Side-chain swaps in a minibinder against gamma-interferon-inducible lysosomal thiol reductase

The starting design is a 93-residue helical minibinder that cannot be placed reliably on its target, the gamma-interferon-inducible lysosomal thiol reductase from Opiinae. Every structure and binding outcome here is a prediction, with no measured affinity behind it.

Target sequence: MMRLPIISAFVLLCGSNANAESPCKSSPCITVDVYYESLCGDSMMFIRNELVPSYPDLKDYLNINFIPYGKASTKLEESKKYSFTCQHGPVECQGNKAQGCGYDAILNSGKTYEEKQSLAVAFIGCAMSSDNPGTAVPECAKTTGLSEETRKVIDDCINSEKGDALLAGYGEKTHDLNPALTSVPTIILDGVYSKENQRAAESNFKKLICDRIPDKPAACSK

Starting binder: MSEENKKKVRSMLIPIILTNLEKLPDLNFDFLSDEDKEYAKEIVKEKLEKAEKSIKYMIEEMNKRRKENGLPPLEYDEEKAEEIKKRILEQLK

In silico complex, binder last:
């Protein structure tokens, strides 16, 4: 007697169609969570040297999420305002918040999921490739071609409680990691952390992703 | 060359070389064997080609937004890119 409910079968089918509400155009759609901090050299090296160079060839299989916070701490003061302590000082906190503000503005735009991801990769890539990622956001927002109105929204976010709330939210997400975050960058694939995946991501991110695609695109052979 | 050495070249050396493409200082790679230098050179070439392709793609994407918002297009400087690639590869000779 087959007694599987219709709802359970429908959930399985909906899972197979997840690409319609994501930047992915192909299957599998691999979620990549990038936990980082703006002044960490290893975070800069991963984003600049592994993620960004791999993106054009793999973008149809990627759902990338950026989480700027790292090994910071958040304190809710008696005034109900947040204060932050960042591993590389106040300029790192400023950079984490500013990159978060720009990223949030991109995600809330009226663009498609694919367009938002490509723009976010270009924007975060610009900031993390600059001489000082802690202060790069205003110039990178202009370089990546964001409108004057969007650039003003980003600047207002950086200088207000909205930016603090965003950064605190990244902190909650970072602190919720299991296992607990010990270093940056921390790369999580499809919600699963492993030391093997972490080492592979930092050494050859393209190969790591390609190995997860059963029907590999031609770009994986190069 | 051993698989262990290949992993060390990819995970440790290549990120250092590629982090500062225009600012690569007087790095010394004399501690590497000739075989390890040749392997590193091949990986550096591969990663430089990927980086160039990615930069060109990102410029195209940025230029779409720049056009929408009345900004002049960015251009990829082919001559400077070739100069930088040559300089980086010379560090491995």
């Amino acid at each position: 007697m087959m007694r599987l409910p219709i709802i359970s079968a429908f959930v399985l089918l909906c899972g197979s169609n997840a690409n319609a509400e994501s930047p992915c155009k192909s299957s599998p759609c691999i979620t990549v969570d990038v936990y980082y901090e703006s002044l960490c050299g290893d975070s800069m090296m991963f984003i600049r040297n592994e993620l960004v160079p791999s993106y054009p060839d793999l973008k149809d299989y990627l759902n990338i999420n950026f989480i700027p916070y790292g090994k910071a701490s958040t304190k809710l003061e008696e005034s109900k305002k947040y204060s932050f302590t960042c591993q590389h000082g106040p300029v790192e906190c400023q950079g984490n918040k500013a990159q978060g503000c720009g990223y949030d503005a991109i995600l809330n735009s009226g663009k498609t999921y694919e367009e938002k991801q490509s723009l976010a990769v270009a924007f975060i890539g610009c900031a993390m490739s600059s001489d000082n990622p802690g202060t790069a956001v205003p110039e990178c927002a202009k370089t990546t071609g964001l409108s004057e109105e969007t650039r003003k929204v980003i600047d207002d976010c950086i200088n207000s409680e909205k930016g603090d709330a965003l950064l605190a939210g990244y902190g909650e997400k970072t602190h919720d990691l299991n296992p607990a975050l010990t270093s940056v960058p921390t790369i999580i694939l499809d919600g699963v952390y492993s030391k093997e995946n972490q080492r592979a991501a930092e050494s050859n991110f393209k190969k790591l992703i390609c190995d997860r695609i059963p029907d590999k695109p031609a770009a994986c052979s190069k | 060359m051993s698989e262990e050495n290949k992993k060390k070249v990819r995970s440790m050396l290549i990120p250092i070389i590629l982090t500062n493409l225009e600012k690569l200082p007087d790095l010394n790679f004399d501690f590497l064997s000739d075989e390890d230098k040749e392997y590193a050179k091949e990986i550096v070439k591969e990663k430089l080609e990927k980086a160039e392709k990615s930069i060109k793609y990102m410029i195209e994407e940025m230029n779409k937004r720049r056009k929408e918002n009345g900004l002049p297009p960015l251009e990829y400087d082919e001559e400077k890119a070739e100069e930088i690639k040559k300089r980086i590869l010379e560090q491995l000779k």

Each variant is compared with the parent, meaning the best design so far. Swapped residues belong to the binder, and the partners they touch belong to the target.

The first variant is Arg65Val in helix 2, where the uncertain starting pose leaves the arginine's contacts unknown. Predicted binding is greatly improved, and this becomes the parent. Val65 nestles against Leu119, Thr144, Gly145 and Leu146, a largely nonpolar patch that probably suits a compact hydrophobic group better than a long, charged one.

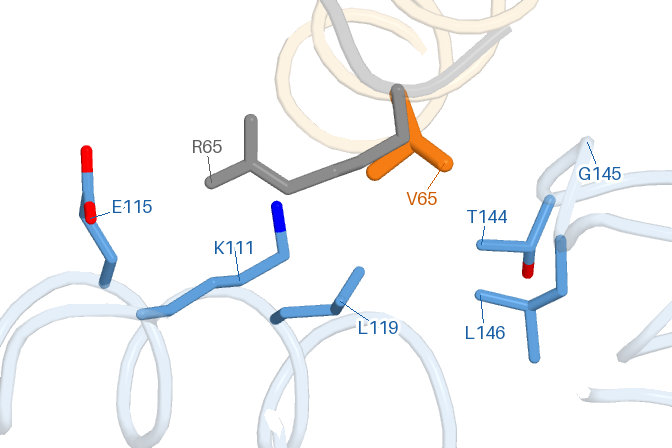
Arg65Val near target Leu119, Thr144, Gly145 and Leu146, with the old side chain gray, the new one orange and target residues blue. Dashes in these pictures mark polar contacts in a single prediction; only those that persist from model to model count as bonds in the text.

Next, Arg10Phe comes with Tyr57His. Arg10 grazes Met45, while Tyr57 lies against Val52, Tyr55, Pro56, Val121 and Ala122 and hydrogen-bonds to the Ser118 backbone. The pair is computed to be strongly unfavorable. Phe10 finds no lasting partner, His57 keeps only Tyr55 and Pro56, and the binder shifts. The smaller, more polar ring may underfill this surface, though neither swap is tested alone.

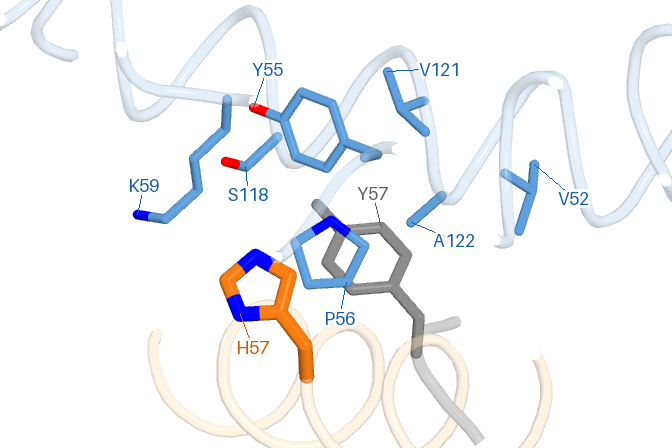
Tyr57His beside target Val52, Tyr55, Pro56, Val121 and Ala122.

Ser54Ile is paired with Glu90Leu. Ser54 hydrogen-bonds to the Arg48 backbone and touches Val52 and Pro53; Glu90, in helix 3, has no regular partner. Predicted binding is sharply reduced. Ile54 touches only Pro53 in a shifted pose, and Leu90 stays unengaged. Losing the serine's hydrogen bond is a plausible cause.

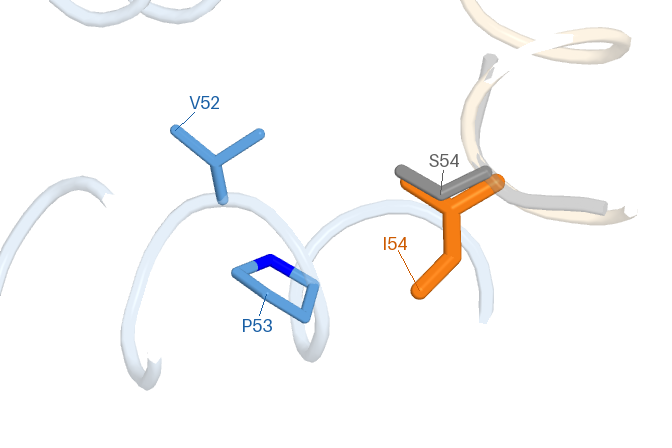
Ser54Ile near target Val52 and Pro53, with the old binder laid onto the new pose.

Lys47Glu and Met58Ile both fall in helix 2. Lys47 forms a salt bridge with Glu50 and a backbone hydrogen bond to Asn49, while Met58 touches Ala122, Gly125 and Cys126. Predicted binding is improved, and both swaps carry forward. Glu47 adds a hydrogen bond to Asn49, despite now sharing Glu50's charge, and Ile58 adds Val52. Either gain could outweigh the lost salt bridge, as could a new one between binder Lys7 and target Asp42.

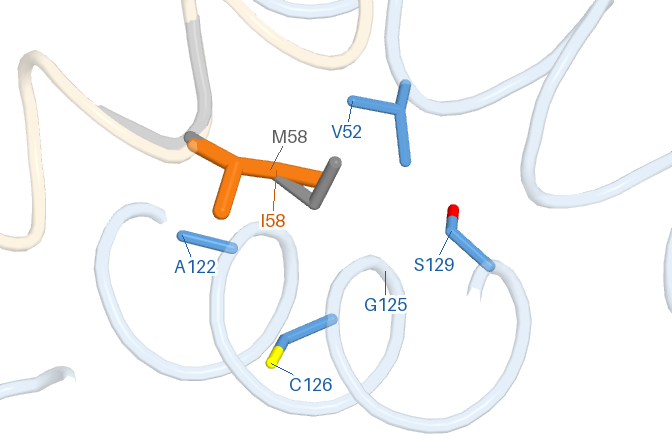
Met58Ile among target Val52, Ala122, Gly125 and Cys126.

Ser54Ile now joins Ile58Leu, changing the serine bonded to Arg48 and the isoleucine spanning Val52, Ala122, Gly125 and Cys126. The computed effect is very unfavorable. The binder moves, with Ile54 against Val52, Pro53 and Pro56, and Leu58 retaining only Ala122. Both the missing hydroxyl and the altered branching may contribute.

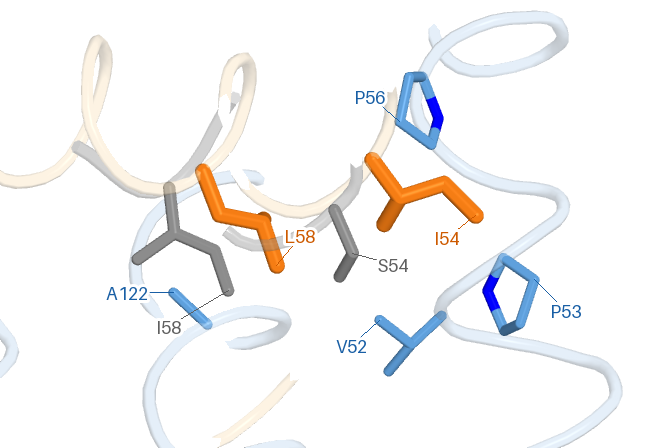
Ser54Ile and Ile58Leu near target Val52, Pro53, Pro56 and Ala122, with the old binder laid onto the new pose.

Leu74Met changes a loop residue resting on Thr143. Predicted binding is essentially unchanged, so the parent keeps leucine. Methionine makes the same contact, suggesting that either nonpolar chain serves.

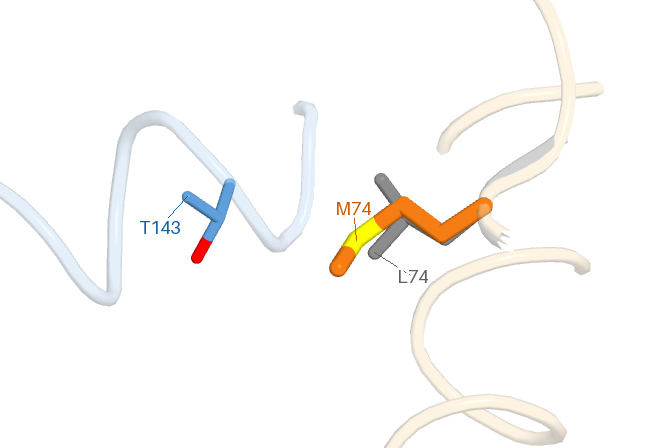
Leu74Met beside target Thr143.

Ile14Leu alters a loop residue that touches Gly41 and Met45 and bonds through its backbone to Arg48. This leaves predicted binding about level, and Ile14 stays. Leucine preserves those interactions and adds Met44, so the site seems to tolerate either shape.

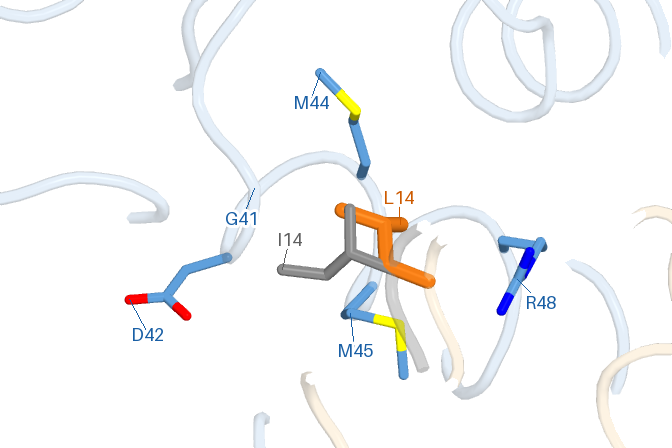
Ile14Leu near target Gly41, Met44, Met45 and Arg48.

Another variant combines Ser54Ile with Tyr57Asp. In the parent, the serine bonds to Arg48 and the tyrosine covers the patch around Val52 and Val121. Predicted binding is greatly reduced. No reliable pose emerges, so new contacts cannot be read, but removing a hydrogen bond while offering a charge to a nonpolar surface is probably costly.

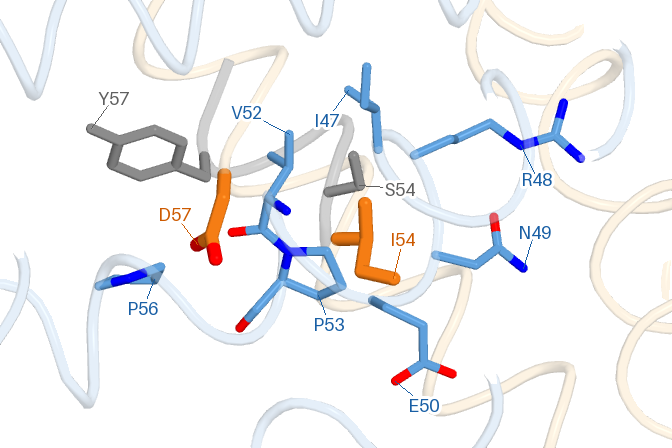
Tyr57Asp and Ser54Ile laid onto the parent's pose, near target Arg48, Val52, Pro53 and Pro56.

Ile58Phe alone replaces the side chain lying against Val52, Ala122, Gly125 and Cys126. It is computed to be unfavorable. The ring trades Gly125 and Cys126 for Tyr55, Pro56 and Val121, and the shifted binder loses the backbone bond from its Leu13 to target Arg48. The ring appears too bulky for the original seating.

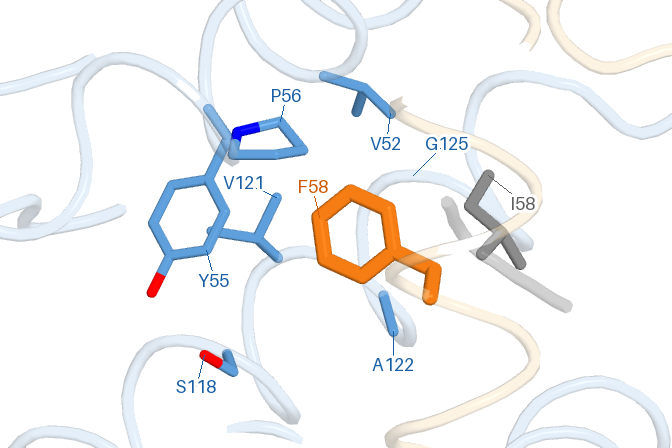
Ile58Phe among target Val52, Tyr55, Pro56, Val121 and Ala122.

Ser54Thr together with Ile58Phe changes both the serine's link to Arg48 and the isoleucine's fit near Gly125. Predicted binding is reduced relative to the parent. Thr54 touches Val52 and Pro53 without bonding to Arg48, and Phe58 sits much as it does alone. Threonine evidently fails to rescue the ring, though its own cost is unclear.

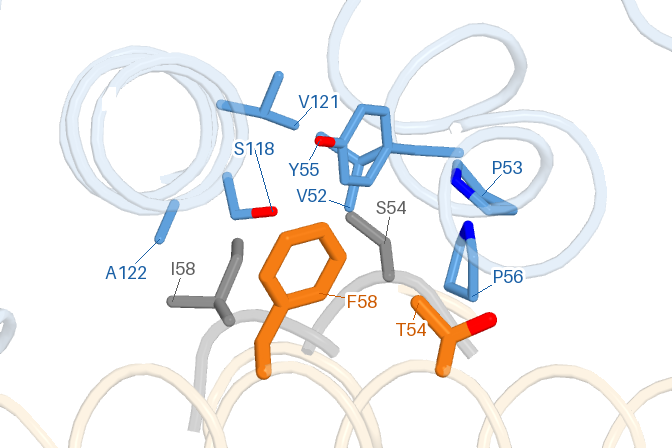
Ile58Phe and Ser54Thr near target Val52, Pro53, Tyr55 and Val121.

Ile16Trp is tried with Arg66Tyr. The Ile16 backbone bonds to Arg48, while Arg66 bonds to the Thr143 backbone and leans on Thr144. A large reduction in predicted binding follows. Trp16 touches Ser129, Tyr66 touches Gly145, and both hydrogen bonds vanish, as does the one from binder Leu13 to Arg48. Either ring could be disturbing these polar anchors.

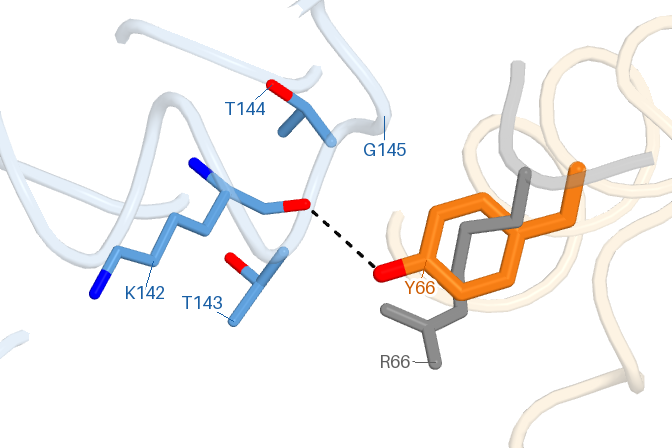
Arg66Tyr beside target Thr143, Thr144 and Gly145.

Ile17Phe changes a loop residue in contact with Asp131. Predicted binding is little changed, and the swap is not kept. The ring reaches Ser130 too, but this polar loop probably offers little reward for extra hydrophobic surface.

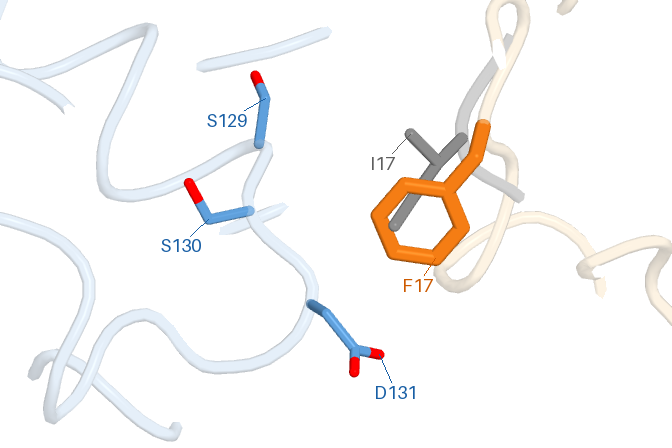
Ile17Phe near target Ser129, Ser130 and Asp131.

Ser11Leu and Ile58Trp replace a serine that brushes Asp42 and the isoleucine seated between Val52 and Cys126. Together they are computed to be highly unfavorable. Leu11 only skims Met45. Trp58 bonds to the Val52 backbone and gains Tyr55 and Val121, but leaves Gly125 and Cys126 as the binder shifts. This resembles Phe58 and again suggests excess bulk.

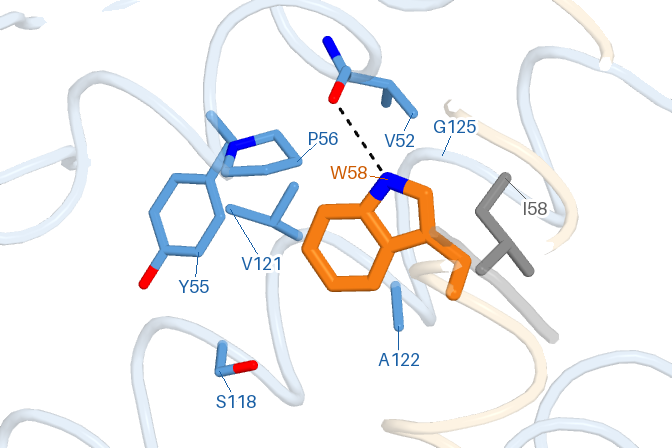
Ile58Trp among target Val52, Tyr55, Val121 and Ala122.

Lys53Glu comes with Val65Leu. Lys53 bonds to the Pro53 backbone and pairs with Asp57, though it lies near the like-charged Lys206; Val65 occupies the Leu119 patch. Predicted binding holds about steady, and the parent stays. Leu65 keeps the valine's partners, while Glu53 hardly reaches Pro53. The lysine's interactions may be dispensable, unless leucine offsets their loss.

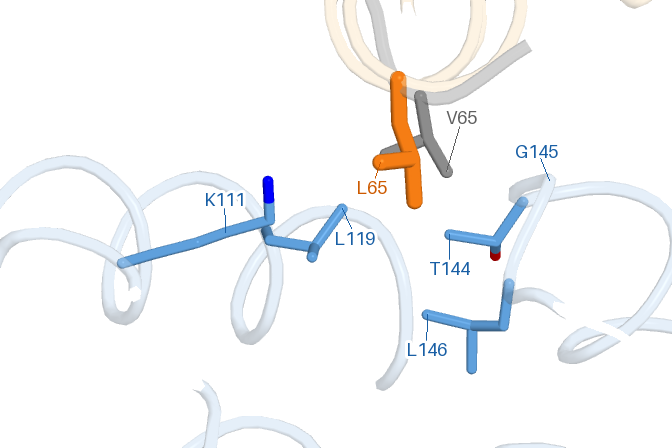
Val65Leu against target Leu119, Thr144, Gly145 and Leu146.

Arg10Trp and Val65Tyr replace an arginine skimming Met45 and Ser203 and the valine in the Leu119 patch. The combination is computed to be unfavorable. Trp10 bonds to Asp42 and touches Met45, but Tyr65 meets only Lys111 and Leu119, and binder Tyr57 loses Ser118, Val121 and Ala122. An oversized ring at 65 may be lifting helix 2.

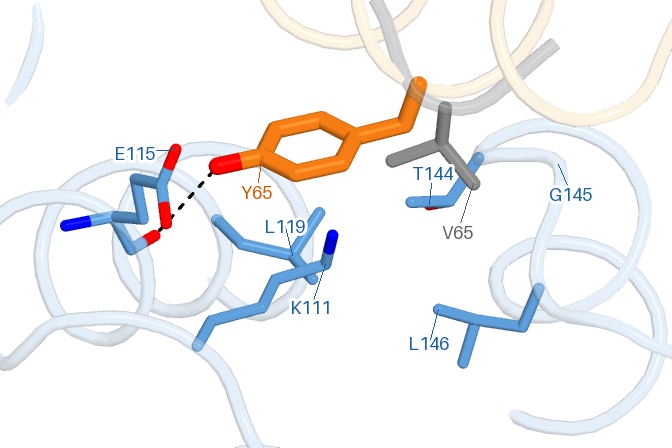
Val65Tyr near target Lys111, Leu119 and Leu146.

Ile16Ala accompanies Tyr57Trp. Ile16 contributes a backbone bond to Arg48, and Tyr57 covers its nonpolar patch while bonding to Ser118. Predicted binding is improved, and both swaps enter the parent. Ala16 only grazes Arg48, while Trp57 keeps the tyrosine's packing partners and rests against Ser118 without the hydrogen bond. The broader ring may fill the patch better, though new bonds from binder Ser11 to Asp42 and binder Asn20 to Asp131 could also help.

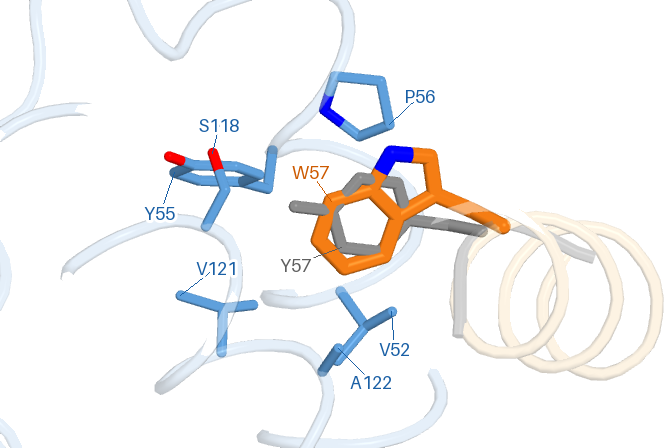
Tyr57Trp among target Val52, Tyr55, Pro56, Ser118, Val121 and Ala122.

Leu13Trp and Lys53Leu change the leucine whose backbone bonds to Arg48 and the lysine engaging Pro53 and Asp57. Predicted binding is steeply reduced. Trp13 lies on Met45 without the Arg48 bond, and Leu53 scarcely meets Pro53. Since an earlier variant tolerates losing Lys53, the tryptophan is the likelier cause, though it is not isolated.

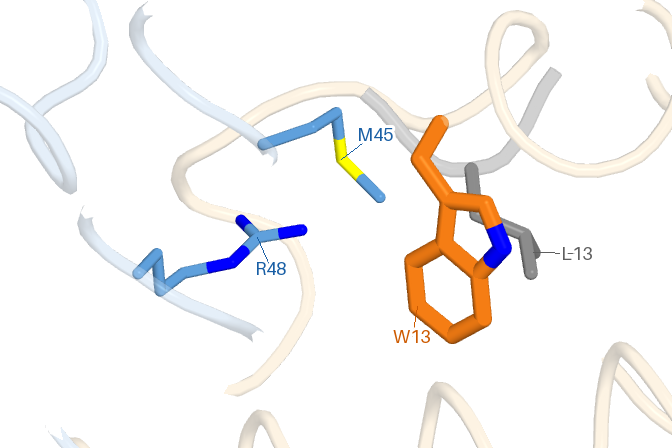
Leu13Trp beside target Met45 and Arg48.

The best design overall carries Ile16Ala, Lys47Glu, Tyr57Trp, Met58Ile and Arg65Val. Its interface is modelled with confidence, and its predicted binding is greatly improved over the start.

Final binder: MSEENKKKVRSMLIPAILTNLEKLPDLNFDFLSDEDKEYAKEIVKEELEKAEKSIKWIIEEMNKVRKENGLPPLEYDEEKAEEIKKRILEQLK

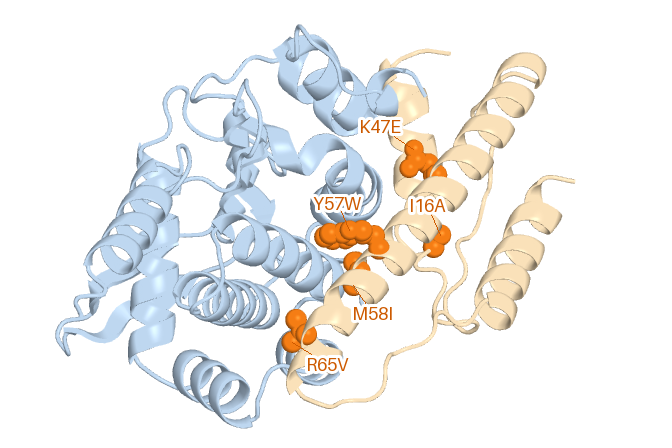
The final complex, with the target pale blue, the binder pale orange and side chains that differ from the start as orange spheres.

Against this target, the predictions favor an interface carried by binder helix 2, with nonpolar side chains sized to each site. Position 57 suits a large aromatic, tryptophan or tyrosine, over target Val52, Tyr55, Pro56 and Val121. Position 58 suits isoleucine against Gly125 and Cys126, and position 65 suits valine or leucine against Leu119 and Leu146.

They also favor keeping the polar anchors: serine at binder position 54 and the backbone at 13 and 14 for target Arg48, and arginine at 66 for Thr143. The predictions argue directly against arginine at 65 and phenylalanine at 58. With less certainty, because the swaps come in pairs, they disfavor isoleucine at 54, histidine or aspartate at 57, tryptophan at 58, and bulky rings at 13, 16, 65 and 66.